# Nanobody substitutions against a LuxR family regulator

The target is a LuxR family transcriptional regulator from Actinomycetes, possibly a single domain of it.

Target sequence: MRPTSPPSPCPAPCPAPHPTPRPDLSEREVEVLIAWLACDSKREVTERLFLADSTVSTYIQRVRSKYDAVGRPARTKVRLLVRAVEDGYIGLDDL

The binder is a nanobody (VHH) of 121 residues, with binding loops CDR1, CDR2 and CDR3.

Starting design: QVQLVESGGGMVQPGGSLRLSCAASGFLFFVHDMSWVRRAPGKGPEWVSTIGARRGRTSYAESVEGRFTISRDNAKNTLYLQMNSLKPEDTALYYCAKLPLSGHPNGPPYWGQGTQVTVSS

Folding the sequences together gives this model.
């Protein structure tokens, strides 16, 4: 078994992500999204992210705005989790 | 700025043990899968082991399974590799690697300068 190499570019057409528009999230936005979704308590969020609540809220609002802009709104944490799973940022076996 | 600093290498006799450490900074360590990769003299990089970010799932190259143990301490932003029953063929420069996030556009993996492990009589 090997470490994950960069994934190959999809041949055209690309079957898995092709019909779903993806927001253009930065690596930092995805890091914060994953971290925020993975934390189950307010204490864990503060301790693990080492970020002020306002900073986390700013990133999450930016992520939500980008999802809204591609027609995939996620106004609740549960809906944002669904979006993260749909886009492959979090696997079901990681939950 | 992403930084990965490996340490803990050295010279040991066959059958000996070493524990490697990798200090990570400049990214959210606990959301990234992490790997150890090694490069033996005159050879290309060889994957050694990977540990998952949240559930701690581990995987190992067949050549090291049962002898090496990967672990992480997310509170200290540190990745470890416990190497037991070392053999001369384990001699290599060992690198800590930050893997890209799943589902995000690929960038190259990041790795540090490496730490040398030498196993000889």
């Amino acid at each position: 078994m090997r470490p994950t190499s960069p994934p190959s570019p999809c041949p055209a057409p690309c079957p898995a992500p092709h019909p779903t528009p993806r927001p253009d999230l930065s690596e930092r936005e995805v890091e914060v999204l994953i971290a925020w979704l993975a934390c189950d308590s307010k204490r864990e969020v503060t301790e693990r992210l080492f970020l002020a609540d306002s900073t986390v809220s700013t990133y999450i609002q930016r992520v939500r705005s980008k999802y809204d802009a591609v027609g995939r709104p996620a106004r609740t944490k549960v809906r944002l989790l669904v979006r993260a799973v749909e886009d492959g940022y979090i696997g079901l076996d990681d939950l | 700025q992403v930084q990965l600093v490996e340490s803990g290498g050295g010279m040991v006799q066959p059958g000996g043990s070493l524990r490697l450490s990798c200090a990570a900074s400049g990214f959210l360590f606990f959301v990234h899968d992490m790997s150890w990769v090694r490069r033996a003299p005159g050879k290309g990089p060889e994957w050694v082991s990977t540990i998952g970010a949240r559930r701690g799932r581990t995987s190992y190259a067949e050549s090291v399974e049962g002898r090496f143990t990967i672990s992480r301490d997310n509170a200290k932003n540190t990745l470890y590799l416990q190497m037991n029953s070392l053999k001369p063929e384990d001699t290599a420069l060992y690198y800590c690697a930050k893997l890209p996030l799943s589902g995000h556009p690929n960038g190259p993996p990041y790795w540090g300068q490496g730490t040398q492990v030498t196993v000889s009589s």

The site on the target is largely helical, mixing acidic E27, E31, D93 and D94 with nonpolar V30, V32, I34, A35 and L49, and basic R28 and R48. Target loops add residues such as L25, S26, G88 and Y89.

All structures and binding effects here are computed rather than measured, and may be mistaken. Numbering runs sequentially along each chain, not by an antibody scheme. Residues belong to the binder unless marked as the target's. Each mutant is made from the current lead, initially the starting design, and compared with it.

## Mutant 1: H32N

H32 in CDR1 hydrogen-bonds to target E31. Does H32N leave predicted binding unchanged?

Result: No, it goes down, so H32 stays. The mutant has no reliable pose, but asparagine may be too small to replace the ring.

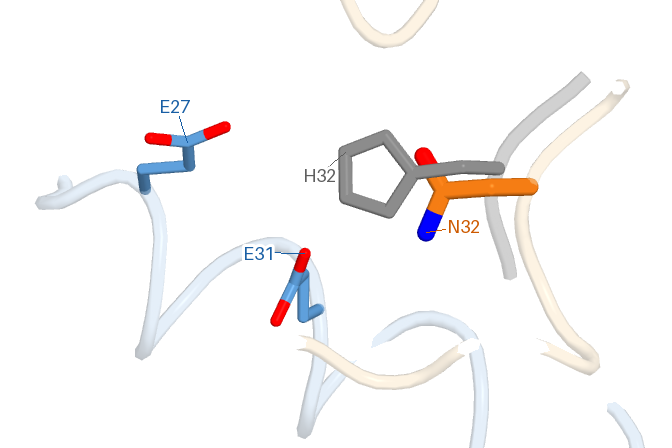
H32N, with the old side chain gray, the new one orange, and target E27 and E31 blue. Each close-up shows one of several predicted models, with close polar atoms joined by dashes; the description keeps to bonds found in a majority of the models.

## Mutant 2: V31L

V31 in CDR1 rests against target E31, I34 and A35. Would V31L be expected to raise or lower binding?

Result: Lower it sharply, most likely, so V31 stays. No dependable pose emerges; perhaps the longer leucine crowds the helix.

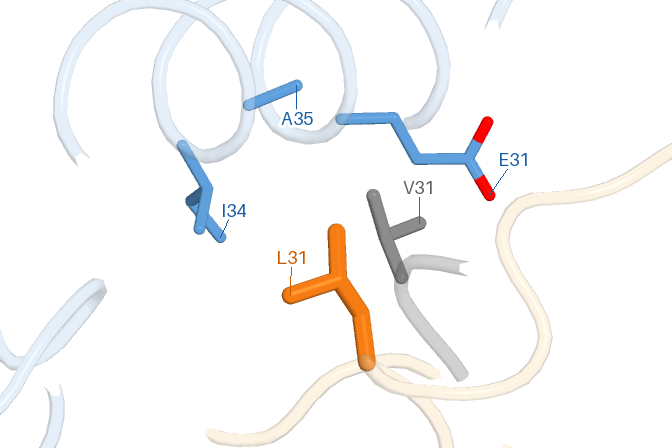
V31L beside target E31, I34 and A35.

## Mutant 3: V31L and R57G

V31 touches target E31, I34 and A35, while R57 in CDR2 forms a salt bridge with target D93. Does pairing V31L with R57G bring stronger predicted binding than the current lead's?

Result: No, it weakens greatly, and neither is kept. The pose is uncertain. V31L alone does similar harm, so the cost of removing the arginine is unclear.

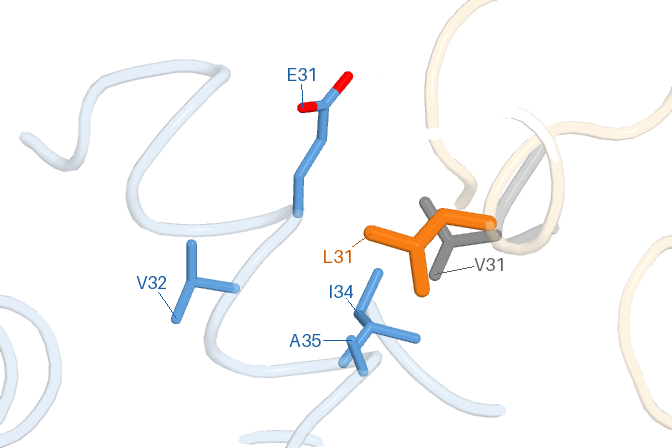
V31L near target E31, I34 and A35, with the mutant laid onto the earlier design's pose.

## Mutant 4: G103P

The backbone of G103 in CDR3 hydrogen-bonds to target R22. Is G103P a substitution you would regret ordering?

Result: Not really; predicted binding is about the same, and the lead stands. Proline meets target G88 in a shifted pose, and R55 settles against target D93. S102 and H104 lose their hydrogen bonds to the target backbone, so gains and losses may cancel.

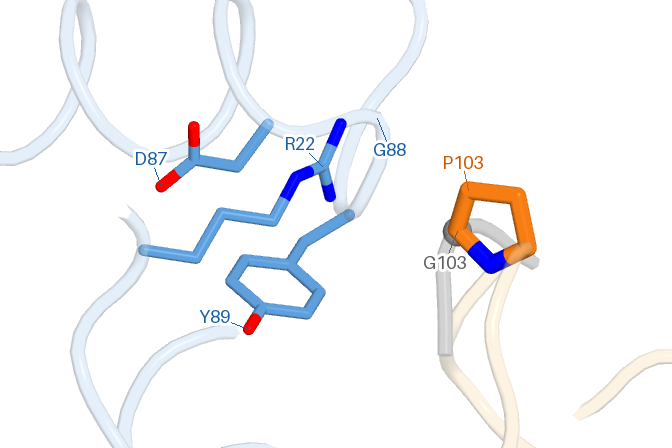
G103P with target R22, D87, G88 and Y89.

## Mutant 5: R55G

R55 in CDR2 hydrogen-bonds to the backbone of target D93. What happens to binding with R55G?

Result: It is predicted to weaken, so R55 stays. No trustworthy pose shows why, though glycine has no side chain to reach the target and may loosen the loop.

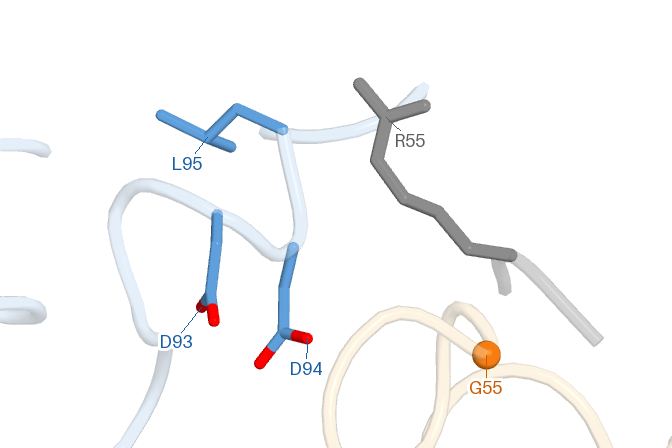
R55G near target D93, D94 and L95.

## Mutant 6: V31I

V31I adds one carbon to the valine lying against target E31, I34 and A35. How does it affect recognition of the target?

Result: Predicted recognition suffers, and V31 stays. The pose is unresolved, but the losses with both leucine and isoleucine suggest little spare room.

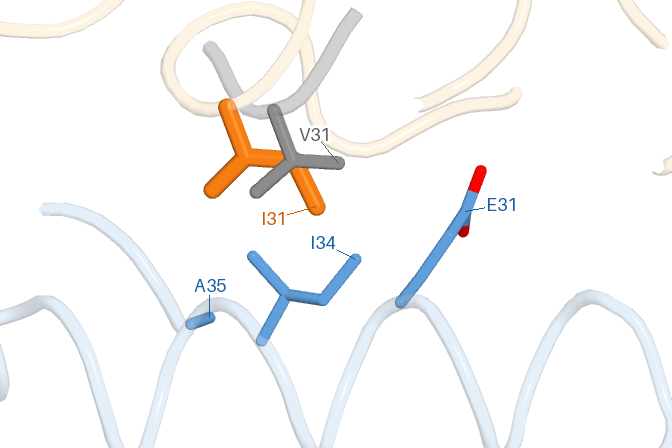
V31I beside target E31, I34 and A35.

## Mutant 7: S59F

S59 in CDR2 has no lasting contact with the target. Does S59F leave predicted binding unchanged?

Result: Yes, roughly, and the lead stands. The pose shifts, but phenylalanine also finds no consistent partner, suggesting that this position lies outside the working interface.

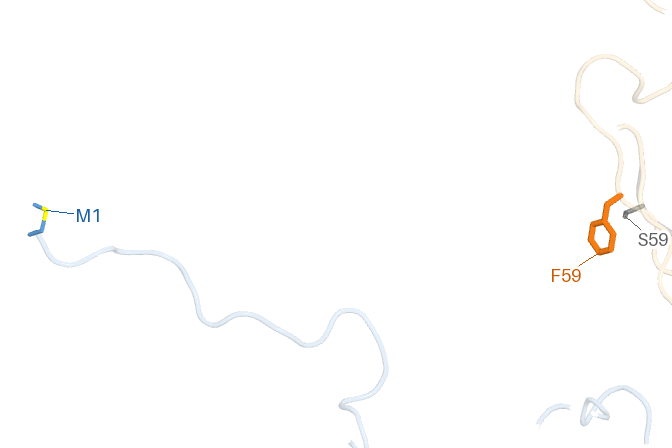
S59F with target M1.

## Mutant 8: S102E

S102 in CDR3 hydrogen-bonds to the backbone of target G88. Should S102E be expected to raise or lower binding?

Result: Most likely lower it, and by a lot, so S102 stays. Without a reliable pose the reason is tentative: glutamate may be repelled by the acidic patch around target D94.

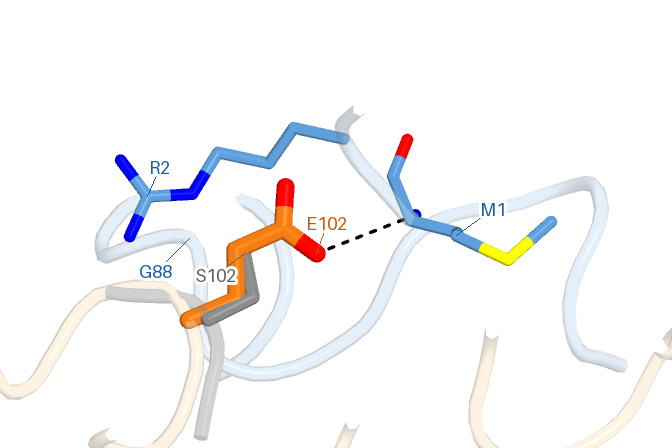
S102E with target M1, R2 and G88.

## Mutant 9: L28I and P105T

L28 in CDR1 lies against target R28, E31 and L49, while P105 in CDR3 has no stable target contact. Do L28I and P105T bring stronger binding than the current lead's?

Result: Yes, stronger binding is predicted, and both are carried forward. I28 leaves target R28, touches target E31, V32, A35 and L49, and hydrogen-bonds through its backbone to target E31, which V31 no longer touches. T105 finds no steady partner. Isoleucine's branching may suit the nonpolar patch, though this pair alone cannot assign credit.

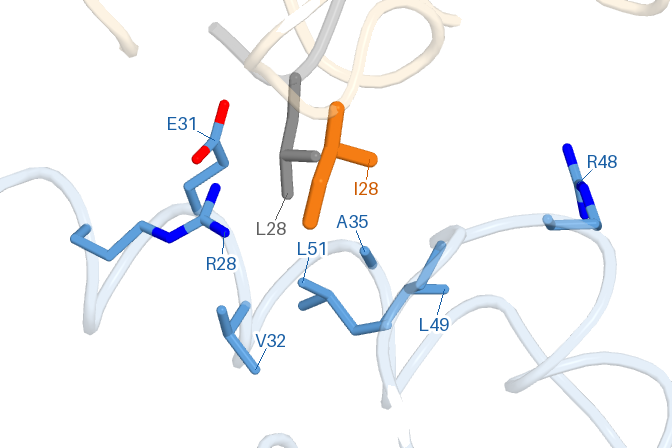
L28I among target R28, E31, V32, A35 and L49.

## Mutant 10: H32K and H104F

H32 hydrogen-bonds to target E31. H104 in CDR3 touches target S26 and E27, hydrogen-bonding to the latter's backbone. Would you regret ordering H32K with H104F?

Result: Probably; predicted binding gets much worse, and the pair is dropped. No credible pose emerges, so contacts cannot show which substitution is responsible.

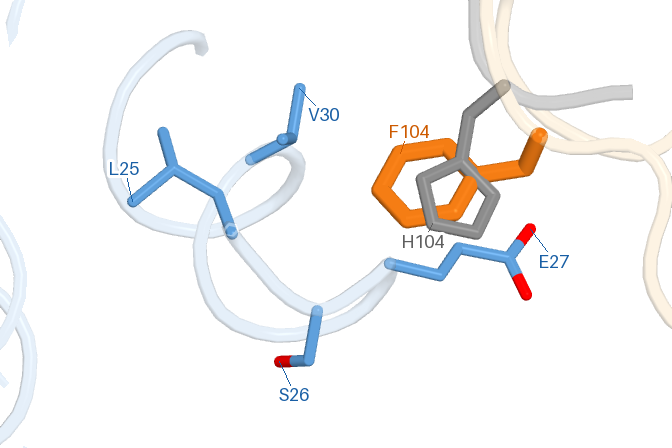
H104F near target L25, S26, E27 and V30, with the mutant laid onto the earlier design's pose.

## Mutant 11: H32Y

H32Y puts a larger ring in place of the histidine that hydrogen-bonds to target E31. What happens to binding?

Result: It is predicted to improve, and this mutant becomes the current lead. Y32 keeps the hydrogen bond and also presses against target E31. A ring with a polar tip probably helps by doing both jobs.

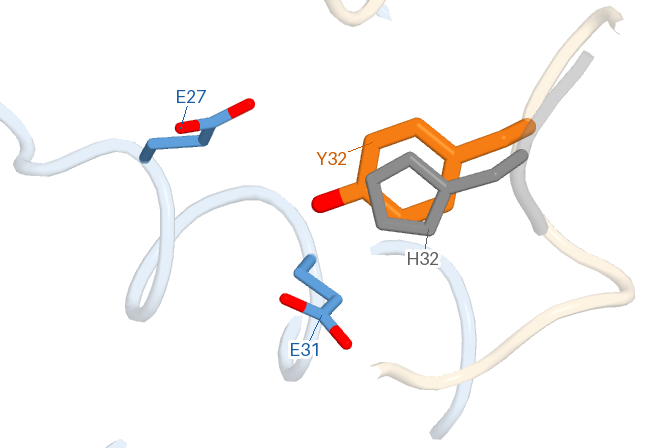
H32Y beside target E27 and E31.

## Mutant 12: H104F

H104 now hydrogen-bonds to the backbone of target L25 and touches target S26, E27, V30 and Y89. How does H104F alone affect recognition?

Result: Predicted recognition improves, and F104 joins the lead. It lies across target L25, S26, E27 and V30, while L101 gains packing and a backbone hydrogen bond with target E27. Closer packing apparently outweighs losing the histidine's hydrogen bond, K98's salt bridge to target E27 and G103's bond to target R22. This points to H32K as the problem in mutant 10, although F104 is tested here alongside Y32.

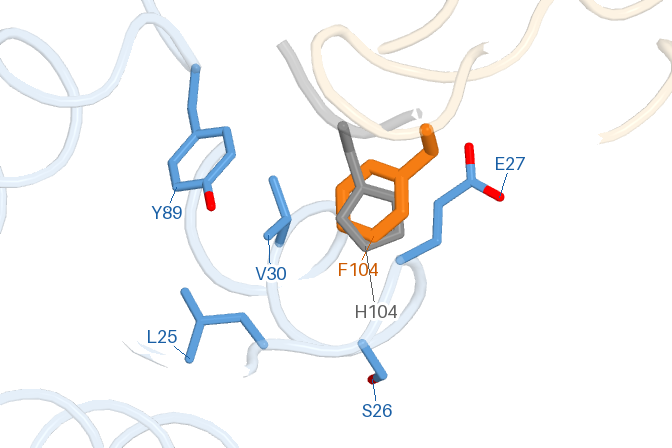
H104F with target L25, S26, E27, V30 and Y89, the old binder laid onto the new pose.

## Mutant 13: I28T and L101F

I28 contacts target E31, V32, A35 and L49, and L101 in CDR3 contacts target E27, V30, E31 and I34. Do I28T and L101F leave predicted binding unchanged?

Result: No, it goes down, and neither is kept. T28 trades packing for hydrogen bonds to target R28 and E31. F101 keeps leucine's neighbours but loses the backbone bond to target E27. The pose shifts, Y32 and K98 engage target E27, and D33 approaches the like-charged target D94. Lost packing and repulsion may both contribute, but neither substitution is isolated.

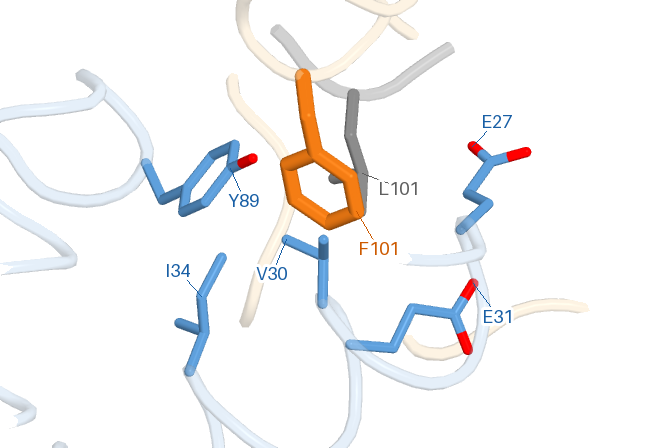
L101F among target E27, V30, E31, I34 and Y89.

## Mutant 14: R55G

In the current lead, R55 rests against target D93 and D94. Would R55G be expected to raise or lower binding here?

Result: Lower it, most likely, so R55 stays. Glycine holds no lasting contact, suggesting that this acidic patch favors a long, positive side chain.

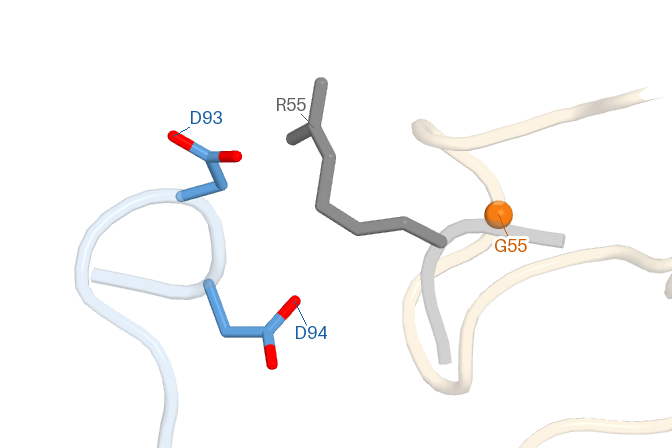
R55G near target D93 and D94.

## Mutant 15: F30I and Y32R

F30 in CDR1 covers target A35, R48 and L49, while Y32 touches and hydrogen-bonds to target E31. Do F30I and Y32R bring stronger predicted binding?

Result: No, it weakens greatly, and both are dropped. R32 forms salt bridges with target E27 and E31, but I30 only grazes target R48 and L49. In the shifted pose, I28 leaves target A35 and L101 leaves target E31. The new charge pairs seem unable to repay the lost packing, though either substitution could be responsible.

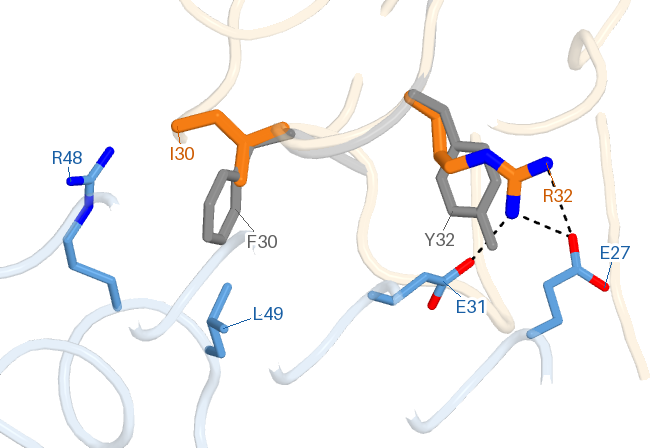
Y32R and F30I with target E27, E31, R48 and L49, the old binder laid onto the new pose.

## Mutant 16: I28L

I28 sits against target E31, V32, A35 and L49. Would you regret ordering I28L, which restores leucine while keeping T105?

Result: Probably; predicted binding gets worse, so I28 stays. Leucine keeps the backbone hydrogen bond to target E31 but misses target V32 and A35. This isolates a benefit of isoleucine, probably its fit against those nonpolar residues.

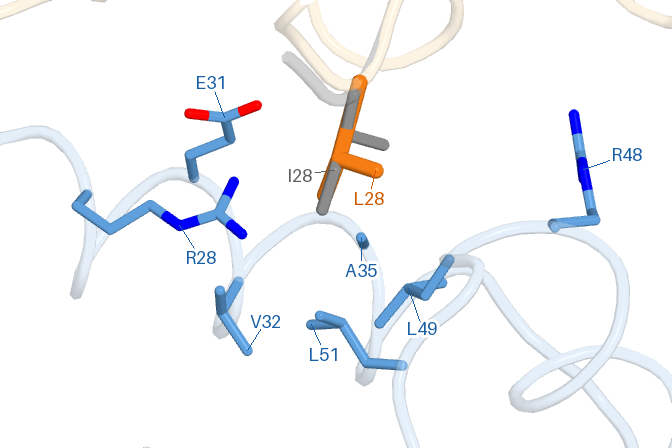
I28L among target E31, V32, A35 and L49.

## Mutant 17: S102R

S102 still hydrogen-bonds to the backbone of target G88. What happens to binding with S102R?

Result: Little changes in the prediction, and the lead stands. Arginine exchanges that bond for contact with target Y89 and a salt bridge to target D94, apparently an even trade.

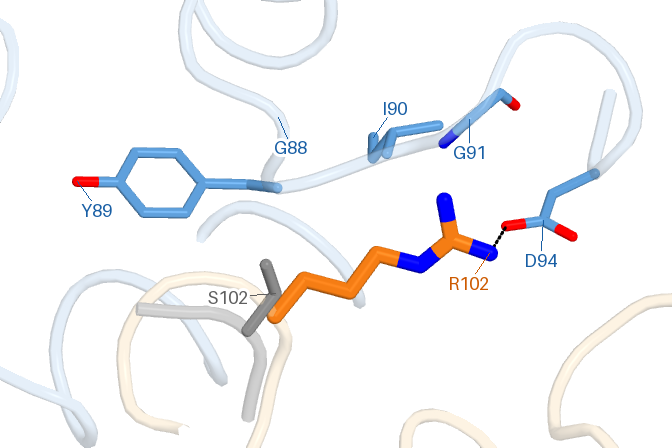
S102R near target G88, Y89 and D94.

## Mutant 18: R54G and P109V

R54 in CDR2 leans on target D94, while P109 in CDR3 has no persistent target contact. How do R54G and P109V affect recognition?

Result: Predicted recognition suffers, and neither is kept. Neither new residue holds a target contact. Losing arginine beside an acidic residue is a plausible cause, but replacing proline could also alter CDR3.

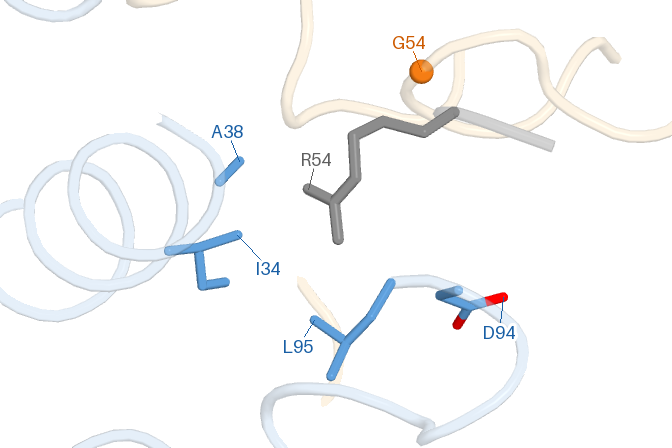
R54G with target I34, A38, D94 and L95.

## The final design: L28I, H32Y, H104F and P105T

The best design is mutant 12. It is predicted to bind far better than the starting design, with moderate confidence in its modelled interface.

Final sequence: QVQLVESGGGMVQPGGSLRLSCAASGFIFFVYDMSWVRRAPGKGPEWVSTIGARRGRTSYAESVEGRFTISRDNAKNTLYLQMNSLKPEDTALYYCAKLPLSGFTNGPPYWGQGTQVTVSS

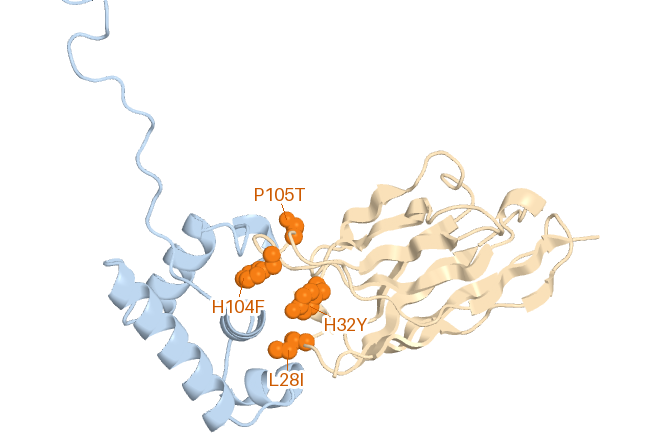
The final complex, with the target pale blue, the binder pale orange and the side chains that differ from the start as orange spheres.

## What this target wants from a binder

The predictions favor close packing along the target helix from E27 to A35. In CDR1, that means isoleucine at 28 to reach target V32 and A35, compact valine at 31, and tyrosine at 32 to both touch and hydrogen-bond to target E31. In CDR3, they favor a nonpolar ring at 104. F30 and L101 also supply packing, though each is changed only alongside another substitution, and T105 has no demonstrated benefit of its own.

Beside target D93 and D94, the predictions favor keeping arginine at 55 and, less certainly, at 54. Position 102 accepts serine or arginine.

They argue against enlarging V31, putting glutamate at 102, cutting R55 to glycine or placing asparagine at 32. Lysine and arginine at 32 also look unpromising, though both appear only in double mutants. Even on this acidic surface, extra salt bridges do not by themselves ensure better predicted binding.